An arginine stands out on this stretch of the target: it is long, positively charged and exposed beside a patch of greasy side chains. A binder here had to deal with both the charge and the grease. The target was the putative two-component-system connector protein YcgZ from Mixta, and the sequence shown may be one domain of it.

Target sequence: MMQQQRWTPEAGCKPVQPYAMADSTIPTRQETLGQVVEDILRAGQSVNRKAICSRLLVKLDGAAGTEMETHYHGLLALVLGRE

The binder was a nanobody, a single antibody domain that binds mostly through three loops, CDR1, CDR2 and CDR3. Residues are numbered sequentially along each chain.

Starting binder sequence: QVQLQESGGGLEQPGGSLRLSCATSGVTVINAIMGWYRQAPGKQRELVATFFDEKRKYYADFVEGRFTISRDNAKNTVYLQMNGLRPEDTAVYYCHALVEIEDDDDDKDYWGQGTQVTVSS

The two are predicted to dock like this:
Amino acid sequence: MMQQQRWTPEAGCKPVQPYAMADSTIPTRQETLGQVVEDILRAGQSVNRKAICSRLLVKLDGAAGTEMETHYHGLLALVLGRE
Amino acid sequence: QVQLQESGGGLEQPGGSLRLSCATSGVTVINAIMGWYRQAPGKQRELVATFFDEKRKYYADFVEGRFTISRDNAKNTVYLQMNGLRPEDTAVYYCHALVEIEDDDDDKDYWGQGTQVTVSS
């Protein structure tokens, strides 16, 4: 599913955010990890670090040359850097 | 039993090079996420590099293009080529494997005993 629209609607999209009207083309770490975990669960798979990394690698392939590349790299480092 | 054995550490001068090796048994390196970590005295262990596959490798920002992780599937061994060494690279370097356990839906960390890298100031 595509990210939220950043454009002037209307109609199609409601750009309202709870606390801010800022452009959210780069999600937070929490938003991305939450989506990843949800995708794993919906696929009927077990949630573990290898599964999370596999999903992040697919996202990284689709983000080559974009600001999202750094975002996904940081998440991979987070998942693997914890003891 | 999974075992990781690091080698190739030693004393180097700034700007020098070392190649670390991680001989692995009990698991095929193709089936693990292999990586290198380091720990300097008084600091927490930090990720240096991760080998996911031939097209996807991760390097920490401090590496700055100086290190290269590689894998030799036939030898079941992972390497860290370290170039442009700096005194700040002085640490014990650990090989790490993240392995999915066949009878468990979880994964497990395995660590080597470490190899000392010392770069003179």
């Amino acid at each position: 599913m595509m990210q939220q629209q950043r454009w002037t609607p209307e109609a199609g999209c409601k750009p309202v955010q709870p606390y801010a009207m800022a452009d959210s083309t780069i999600p937070t770490r929490q938003e991305t990890l939450g989506q990843v975990v949800e995708d794993i669960l919906r696929a009927g798979q077990s949630v573990n670090r290898k599964a999370i990394c596999s999903r992040l690698l697919v996202k990284l392939d689709g983000a080559a040359g974009t600001e999202m590349e750094t975002h996904y790299h940081g998440l991979l480092a987070l998942v693997l850097g914890r003891e | 039993q999974v075992q990781l054995q690091e080698s190739g550490g030693g004393l180097e001068q700034p700007g020098g090079s070392l190649r670390l090796s991680c001989a692995t048994s009990g698991v095929t390196v193709i089936n693990a996420i292999m990586g290198w970590y380091r720990q300097a005295p008084g600091k927490q262990r930090e990720l240096v590099a991760t080998f996911f596959d031939e097209k996807r490798k991760y390097y920490a920002d401090f590496v700055e293009g100086r290190f290269t992780i590689s894998r030799d599937n036939a030898k079941n061994t992972v390497y860290l080529q370290m170039n442009g060494l700096r005194p700040e690279d002085t640490a014990v370097y650990y090989c790490h494997a993240l392995v999915e356990i066949e009878d468990d839906d979880d994964d497990k960390d395995y660590w080597g005993q470490g190899t000392q890298v010392t770069v003179s100031s």

The arginine is the target's Arg49. In the starting model, two aspartates in the binder's CDR3, Asp107 and Asp109, formed salt bridges with it. Next to it, the target's Ser46 and Asn48 offered polar contacts, and its Lys50 added a second positive charge. Farther along, the binder's CDR2 residue Phe52 lay against the target's Cys53, Leu57, Leu76 and Leu80, while CDR2 Arg56 paired with the target's Asp61.

Nothing here was measured: a structure prediction model supplied both the poses and the verdict on each change, and no assay was run. Each trial below was compared with the reference, meaning the best design so far, and a change was carried forward only if it was predicted to do better.

The first trial was p.Asp107Gln, in CDR3. Here's what it was predicted to do to this binder: it lowered affinity. Asp107 had packed against the target's Asn48 and Arg49, bridged Arg49 by charge, and used its side chain to hydrogen-bond the backbone of Arg49 and Lys50. Glutamine is polar but neutral, so the likely loss was the charge pairing with Arg49. The model gave no trustworthy pose for the variant, so its new contacts can't be read. The reference stayed as it was.

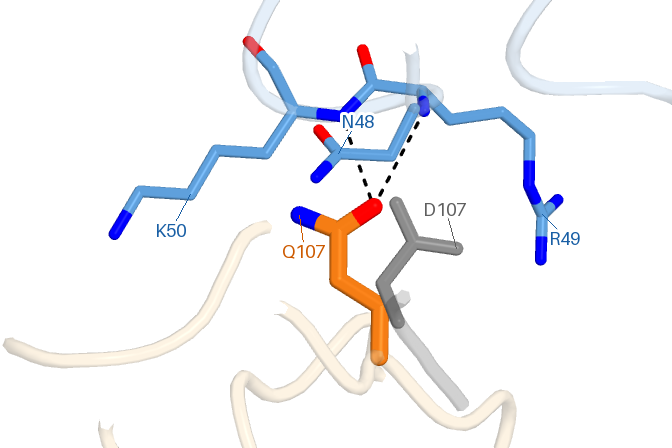
Close-up of p.Asp107Gln, with the old side chain in gray, the new one in orange and the target's Asn48, Arg49 and Lys50 in blue. Dashes in these pictures mark polar contacts in a single prediction; the text goes by what most predictions agree on, which may be fewer bonds.

The next trial joined two changes, p.Tyr58Met in CDR2 and p.Lys108Tyr in CDR3. With both in place, the predicted hold of the binder on the target tightened. Tyr58 had lain against the target's His73 and Ala77; Met58 lay against Leu76 instead, where a flexible, greasy side chain plausibly suited a leucine. Residue 108 made only slight contact with Arg49 before and after, though the swap did remove a positive charge near another one. The trial can't say which change mattered. Both were carried forward into the new reference.

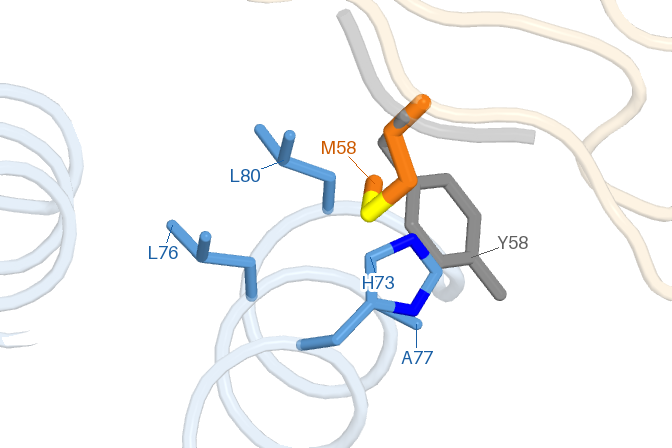
Close-up of p.Tyr58Met, with the target's His73, Leu76, Ala77 and Leu80.

Another pair followed: p.Ile33Asp in CDR1 and p.His96Lys in CDR3. For this variant, predicted affinity for the target relative to the reference fell. Ile33 had packed on the target's Lys50 and Cys53, but Asp33 hardly reached Lys50. Lys96 placed a positive charge close to Arg49, where like charges repel. The binder also lost Asn31's backbone hydrogen bond to Lys50 and Thr50's packing on Leu80. Either change could have done the damage, and the reference was kept.

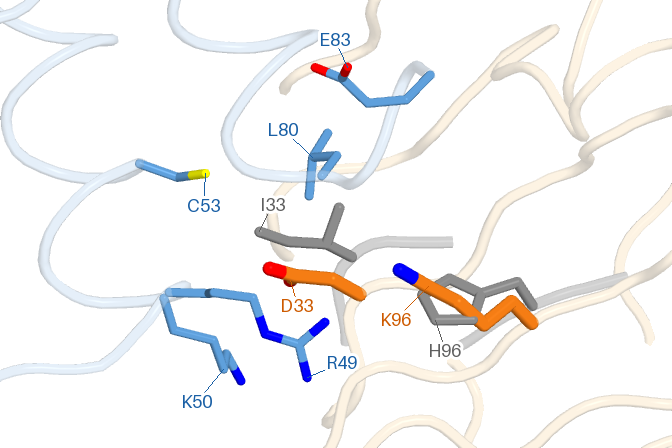
Close-up of p.Ile33Asp and p.His96Lys, with the target's Arg49, Lys50, Cys53, Leu80 and Glu83.

Next came p.Asp109Pro, in CDR3. The short version: likely much worse binding, according to the model. Asp109 had made a salt bridge with the target's Arg49, and proline carries no charge with which to replace it. That loss probably contributed, although no reliable pose emerged to show what else moved. The reference did not change.

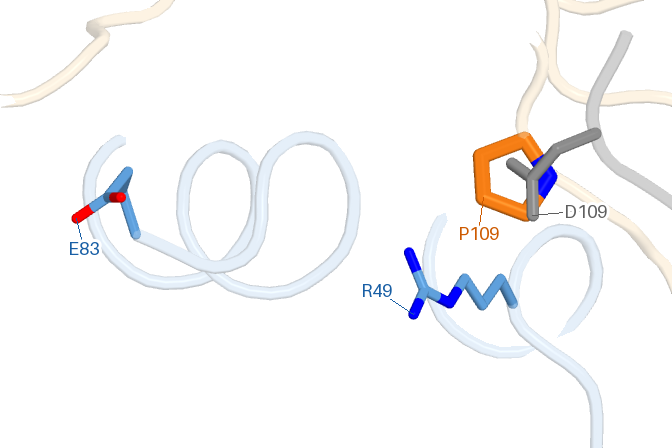
Close-up of p.Asp109Pro, with the target's Arg49 and Glu83.

Residue 33 of CDR1 was then changed on its own, as p.Ile33Lys. After this change, the binder was predicted to hold on to the target far more loosely than the reference did. Isoleucine had offered a greasy surface to Cys53 and to Lys50. A charged side chain fits such a spot poorly, an inference that also agrees with the earlier aspartate variant. The model was unsure of the pose, so lysine's own contacts remain unknown. Ile33 stayed in the reference.

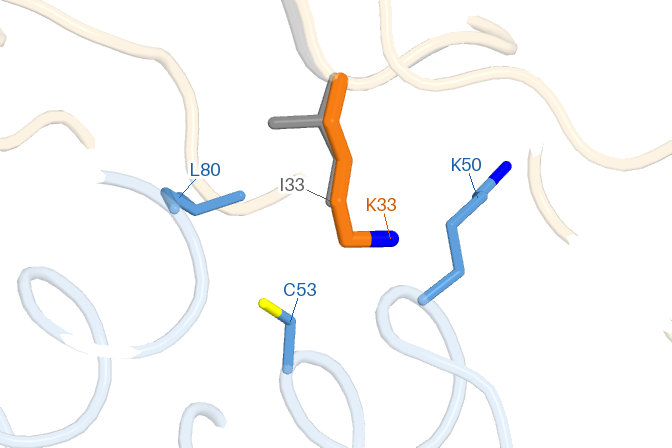
Close-up of p.Ile33Lys laid onto the earlier design's pose, with the target's Lys50, Cys53 and Leu80.

In CDR2, the change was p.Thr50Arg. Comment attached to it: predicted to hurt binding badly. Thr50 was a small residue packed on the target's Leu80. Arg50 still packed there and even gained a side-chain hydrogen bond to Leu80's backbone, while Met58 lost its packing on Leu76. The contact list alone doesn't explain so large a drop; a bulky, charged side chain beside a leucine may have cost more than it gained. The reference kept Thr50.

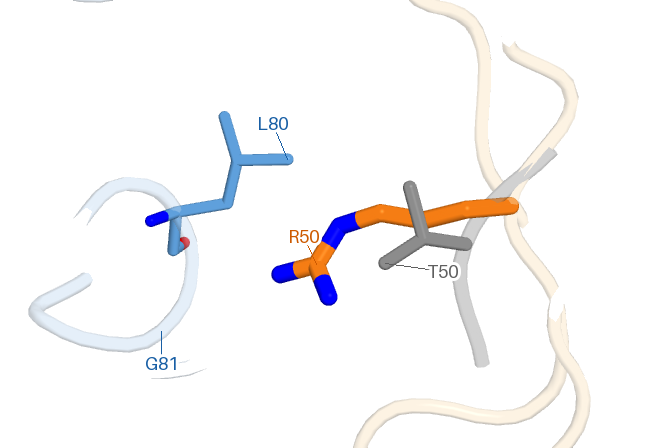
Close-up of p.Thr50Arg, with the target's Leu80 and Gly81.

The trials returned to CDR3 with p.Asp107His. Here's what it was predicted to do to this binder: it lowered affinity by a wide margin. Asp107 still held Arg49 through its salt bridge and the neighboring backbone through hydrogen bonds. Histidine has no negative charge to offer Arg49, which is the same shortfall glutamine had. Again no dependable pose was available, and the reference stood.

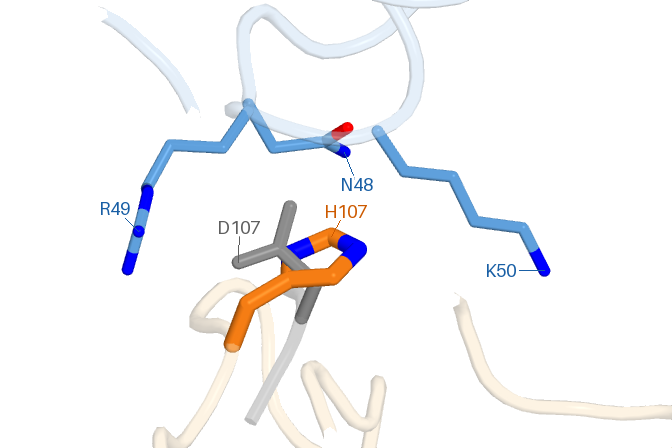
Close-up of p.Asp107His, with the target's Asn48, Arg49 and Lys50.

One position earlier in CDR3 came p.Asp106Gly. With this change, the predicted hold of the binder on the target was about the same. Asp106 had only grazed the target's Asn48, and Gly106 made no steady contact. Removing a side chain that did so little would be expected to cost little. Arg56 lost its packing on Leu60, without visible consequence. The change was not carried forward.

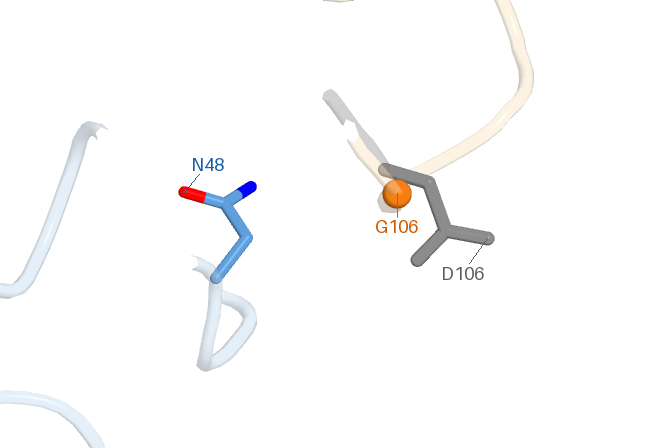
Close-up of p.Asp106Gly, with the target's Asn48.

Residue 108 of CDR3 was tested alone as p.Tyr108Leu. For this variant, predicted affinity for the target relative to the reference fell. Tyrosine and leucine both touched the target's Arg49 only lightly, so the contacts don't account for the result. Perhaps an aromatic ring suits the neighborhood of an arginine better than a plain greasy chain does. The reference kept Tyr108.

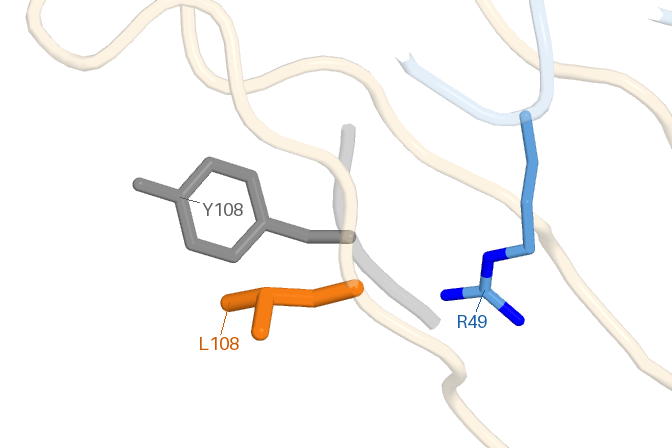
Close-up of p.Tyr108Leu, with the target's Arg49.

Also in CDR3, the next change was p.Leu98Phe. The short version: likely much worse binding, by the model's estimate. Leu98 had packed on the target's Arg49 and Lys50. Phenylalanine is greasy too, but larger and more rigid, so it may not have fitted the same space. Without a trustworthy pose, that remains a guess. Leu98 was retained.

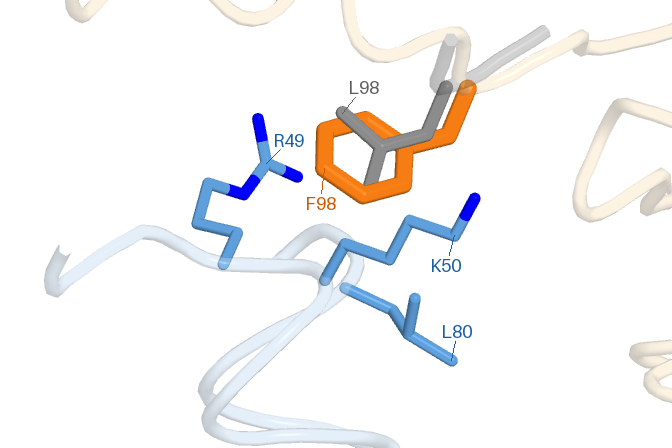
Close-up of p.Leu98Phe, with the target's Arg49, Lys50 and Leu80.

A third variant at residue 107 was p.Asp107Gly. After this change, the binder was predicted to hold on to the target far more loosely than the reference did. Glycine has no side chain, so the salt bridge with Arg49 and the hydrogen bonds to the backbone of Arg49 and Lys50 disappeared, leaving only a faint touch on Arg49. Nearby, Leu98 lost its packing on Lys50, and Asp105 lost its contacts with Ser46. The reference kept Asp107.

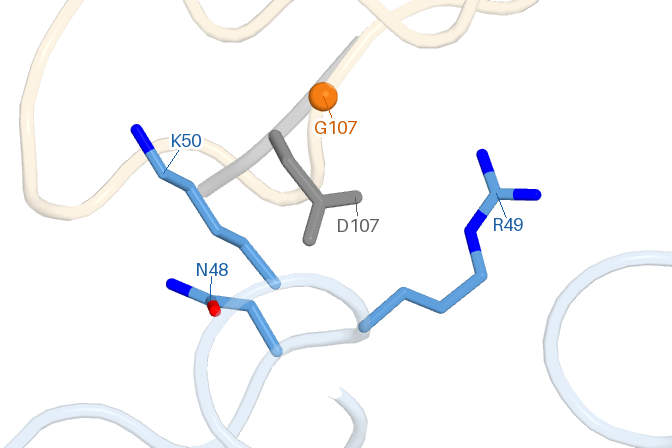
Close-up of p.Asp107Gly, with the target's Asn48, Arg49 and Lys50.

Attention moved to the greasy patch with p.Phe52Met, in CDR2. Comment attached to it: predicted to hurt binding. Phe52 had covered Cys53, Leu57, Leu76 and Leu80 on the target. Met52 packed on Ser54 instead, and Arg56 lost its salt bridge with Asp61. The broad aromatic ring probably filled the greasy patch better than the slimmer methionine. Phe52 remained in the reference.

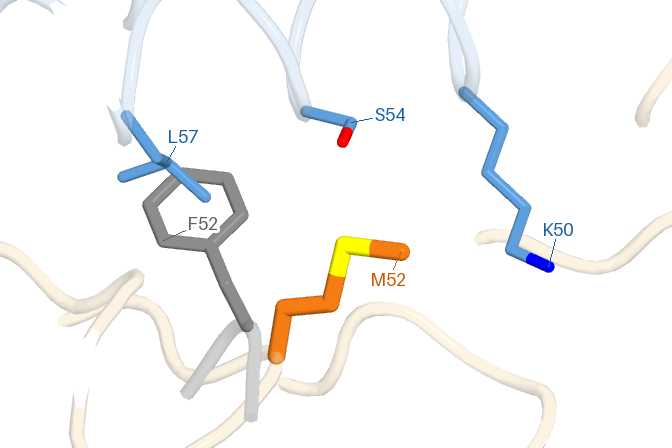
Close-up of p.Phe52Met, with the old binder laid onto the new pose and the target's Lys50, Ser54 and Leu57.

Next was p.Arg56Leu, also in CDR2. Here's what it was predicted to do to this binder: it lowered affinity. Arg56 had packed on the target's Leu57 and Leu60 while bridging Asp61. Leu56 kept the packing on both leucines but, being uncharged and nonpolar, could not pair with Asp61. That missing partner is the likeliest reason. The change was dropped.

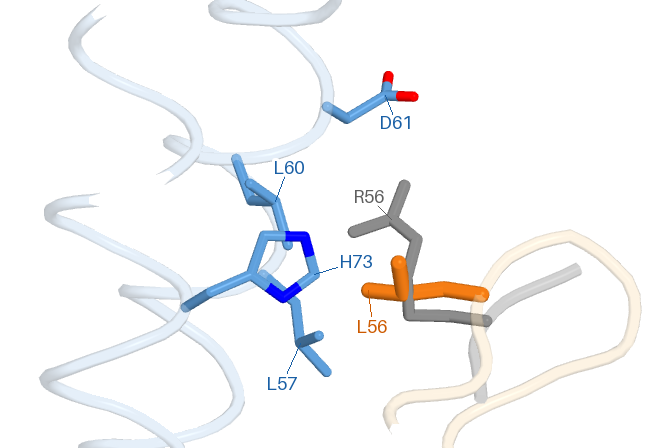
Close-up of p.Arg56Leu, with the target's Leu57, Leu60, Asp61 and His73.

Two changes were then made together: p.Asn31Gly in CDR1 and p.Val99Phe in CDR3. With both, the predicted hold of the binder on the target was about the same. Residue 31 bonded to Lys50 through its backbone, so the contact survived the loss of the side chain. Residue 99 grazed Lys50 before and after. Small opposing effects can't be ruled out in a pair. Neither change entered the reference.

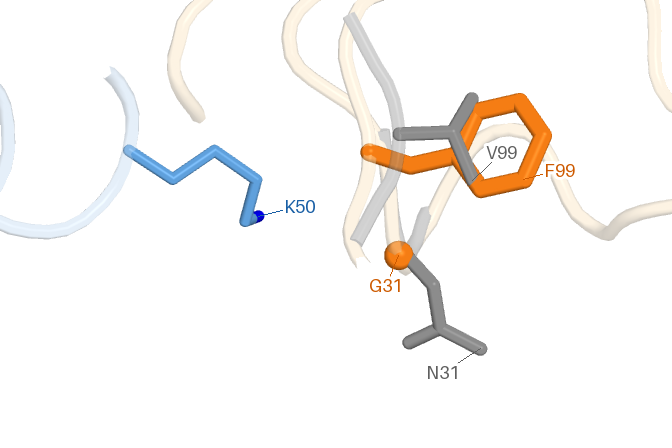
Close-up of p.Asn31Gly and p.Val99Phe, with the target's Lys50.

Residue 31 was changed alone in p.Asn31Asp. For this variant, predicted affinity for the target relative to the reference stayed about level. The backbone hydrogen bond to Lys50 was again intact, which fits the idea that the side chain mattered little here. Arg56 gained a side-chain hydrogen bond to Leu57's backbone, with no clear benefit. The reference was unchanged.

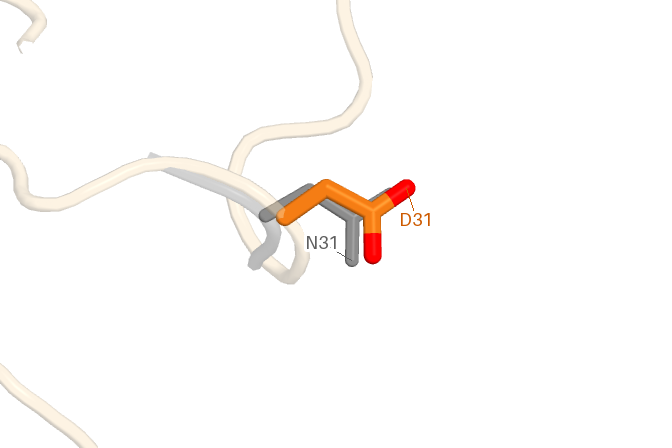
Close-up of p.Asn31Asp, where no target residue lay close enough to be drawn.

In CDR3, the change was p.Asp105Gly. The short version: likely better binding, by prediction. On paper this was surprising, because Asp105 had packed on and hydrogen-bonded Ser46, and its backbone had bonded to Asn48. Gly105 only brushed Ser46, Val47 and Asn48. The contacts don't explain the gain; one possibility is that glycine's small size relieved some crowding. Gly105 joined the new reference.

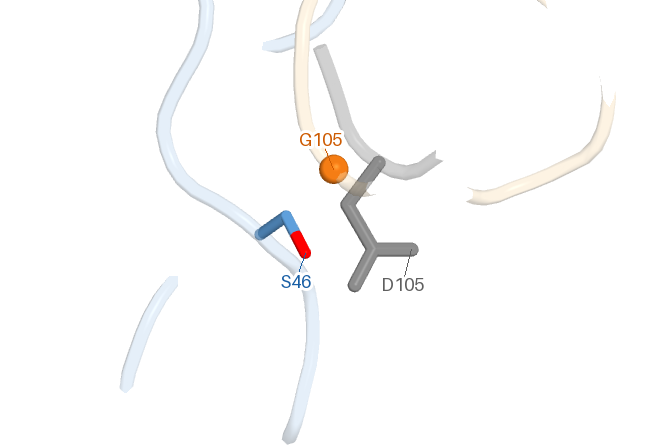
Close-up of p.Asp105Gly, with the target's Ser46.

The following trial combined p.Gly105Ser and p.Asp109Thr, both in CDR3. After these changes, the binder was predicted to hold on to the target far more loosely than the reference did. Ser105 made no steady contact, and Thr109, which is uncharged, only skimmed Arg49 where Asp109 had bridged it. Asp107 also lost its packing on Asn48. The lost charge pair is a plausible cause, but the serine's share is unknown. The reference kept Gly105 and Asp109.

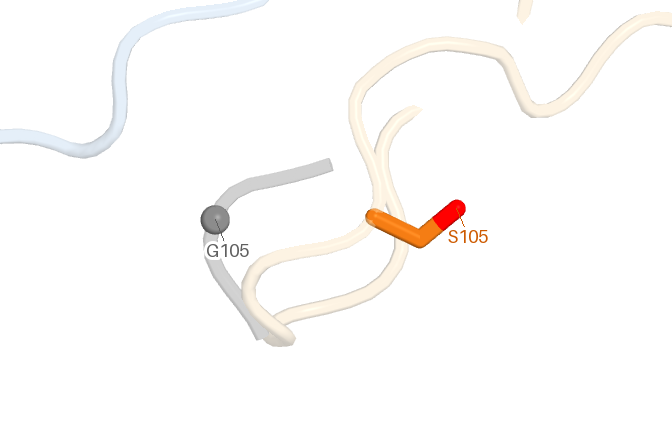
Close-up of p.Gly105Ser, with the old binder laid onto the new pose and no target residue close enough to be drawn.

Another CDR3 change was p.Glu100Ile. Comment attached to it: predicted to hurt binding. Glu100 had hydrogen-bonded the target's Asn48. Ile100 packed on Lys50 instead, and Leu98 lost its own packing there. A greasy side chain can't hydrogen-bond a polar asparagine, which probably outweighed the new packing. Glu100 stayed.

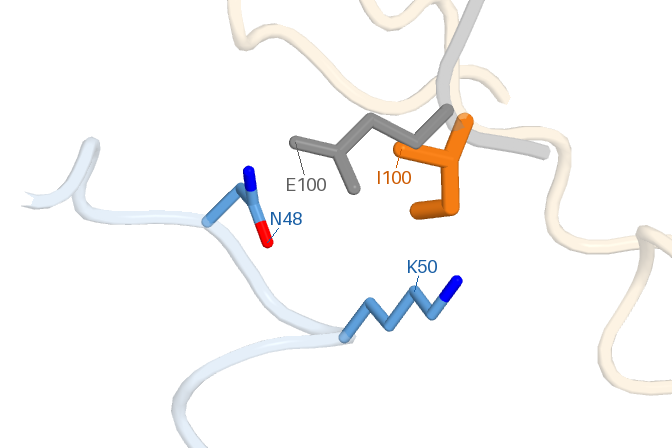
Close-up of p.Glu100Ile, with the target's Asn48 and Lys50.

Residue 56 of CDR2 came up again as p.Arg56His. Here's what it was predicted to do to this binder: it raised affinity. Arg56 had packed on Leu57 and bridged Asp61. His56 kept the packing on Leu57, added packing on Asp61, and hydrogen-bonded that same aspartate. A smaller side chain that still offered Asp61 a polar partner seems to have suited the site, whereas leucine had offered none. The change was carried forward.

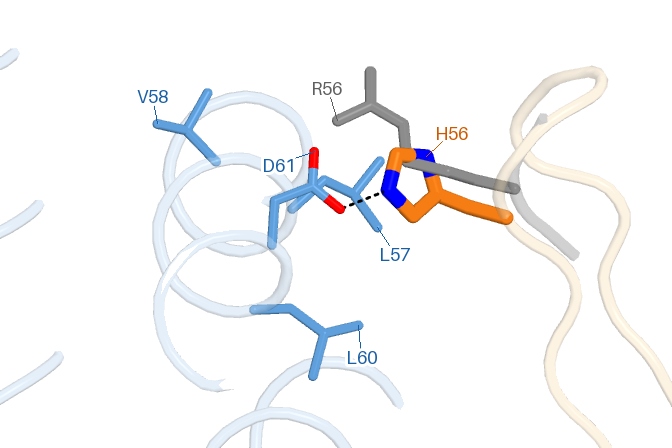
Close-up of p.Arg56His, with the target's Leu57, Val58, Leu60 and Asp61.

That variant was the overall best. It differed from the starting binder by p.Tyr58Met, p.Lys108Tyr, p.Asp105Gly and p.Arg56His, and it was predicted to bind far better than the start.

Final binder sequence: QVQLQESGGGLEQPGGSLRLSCATSGVTVINAIMGWYRQAPGKQRELVATFFDEKHKMYADFVEGRFTISRDNAKNTVYLQMNGLRPEDTAVYYCHALVEIEDDGDDYDYWGQGTQVTVSS

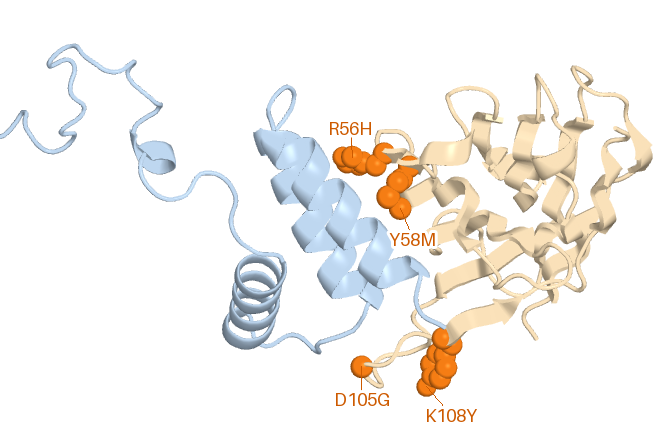
The whole final complex, with the target in pale blue, the binder in pale orange and the side chains that differ from the start as orange spheres.

What did this target want from a binder? Around the target's Arg49, the predictions favored negative charge. Asp107 was the clearest case, since glutamine, histidine and glycine all did worse there. Asp109 pointed the same way: proline did far worse alone, and threonine did so alongside a second change. Glu100 was favored over isoleucine beside Asn48. More acid was not always better, though, because glycine beat aspartate at 105.

Over the greasy patch, the predictions favored a broad aromatic at 52, a greasy isoleucine at 33 and a small threonine at 50, with charge best avoided at 33 and arginine at 50. Leucine was preferred to the bulkier phenylalanine at 98. At 56, the favored side chain could pair with Asp61, histidine above arginine and both above leucine. Tyrosine was favored over leucine at 108, while the benefit of methionine at 58 was seen only together with that tyrosine. Residue 31 tolerated change, as its backbone made the contact, and Asp106 could be trimmed to glycine at little predicted cost.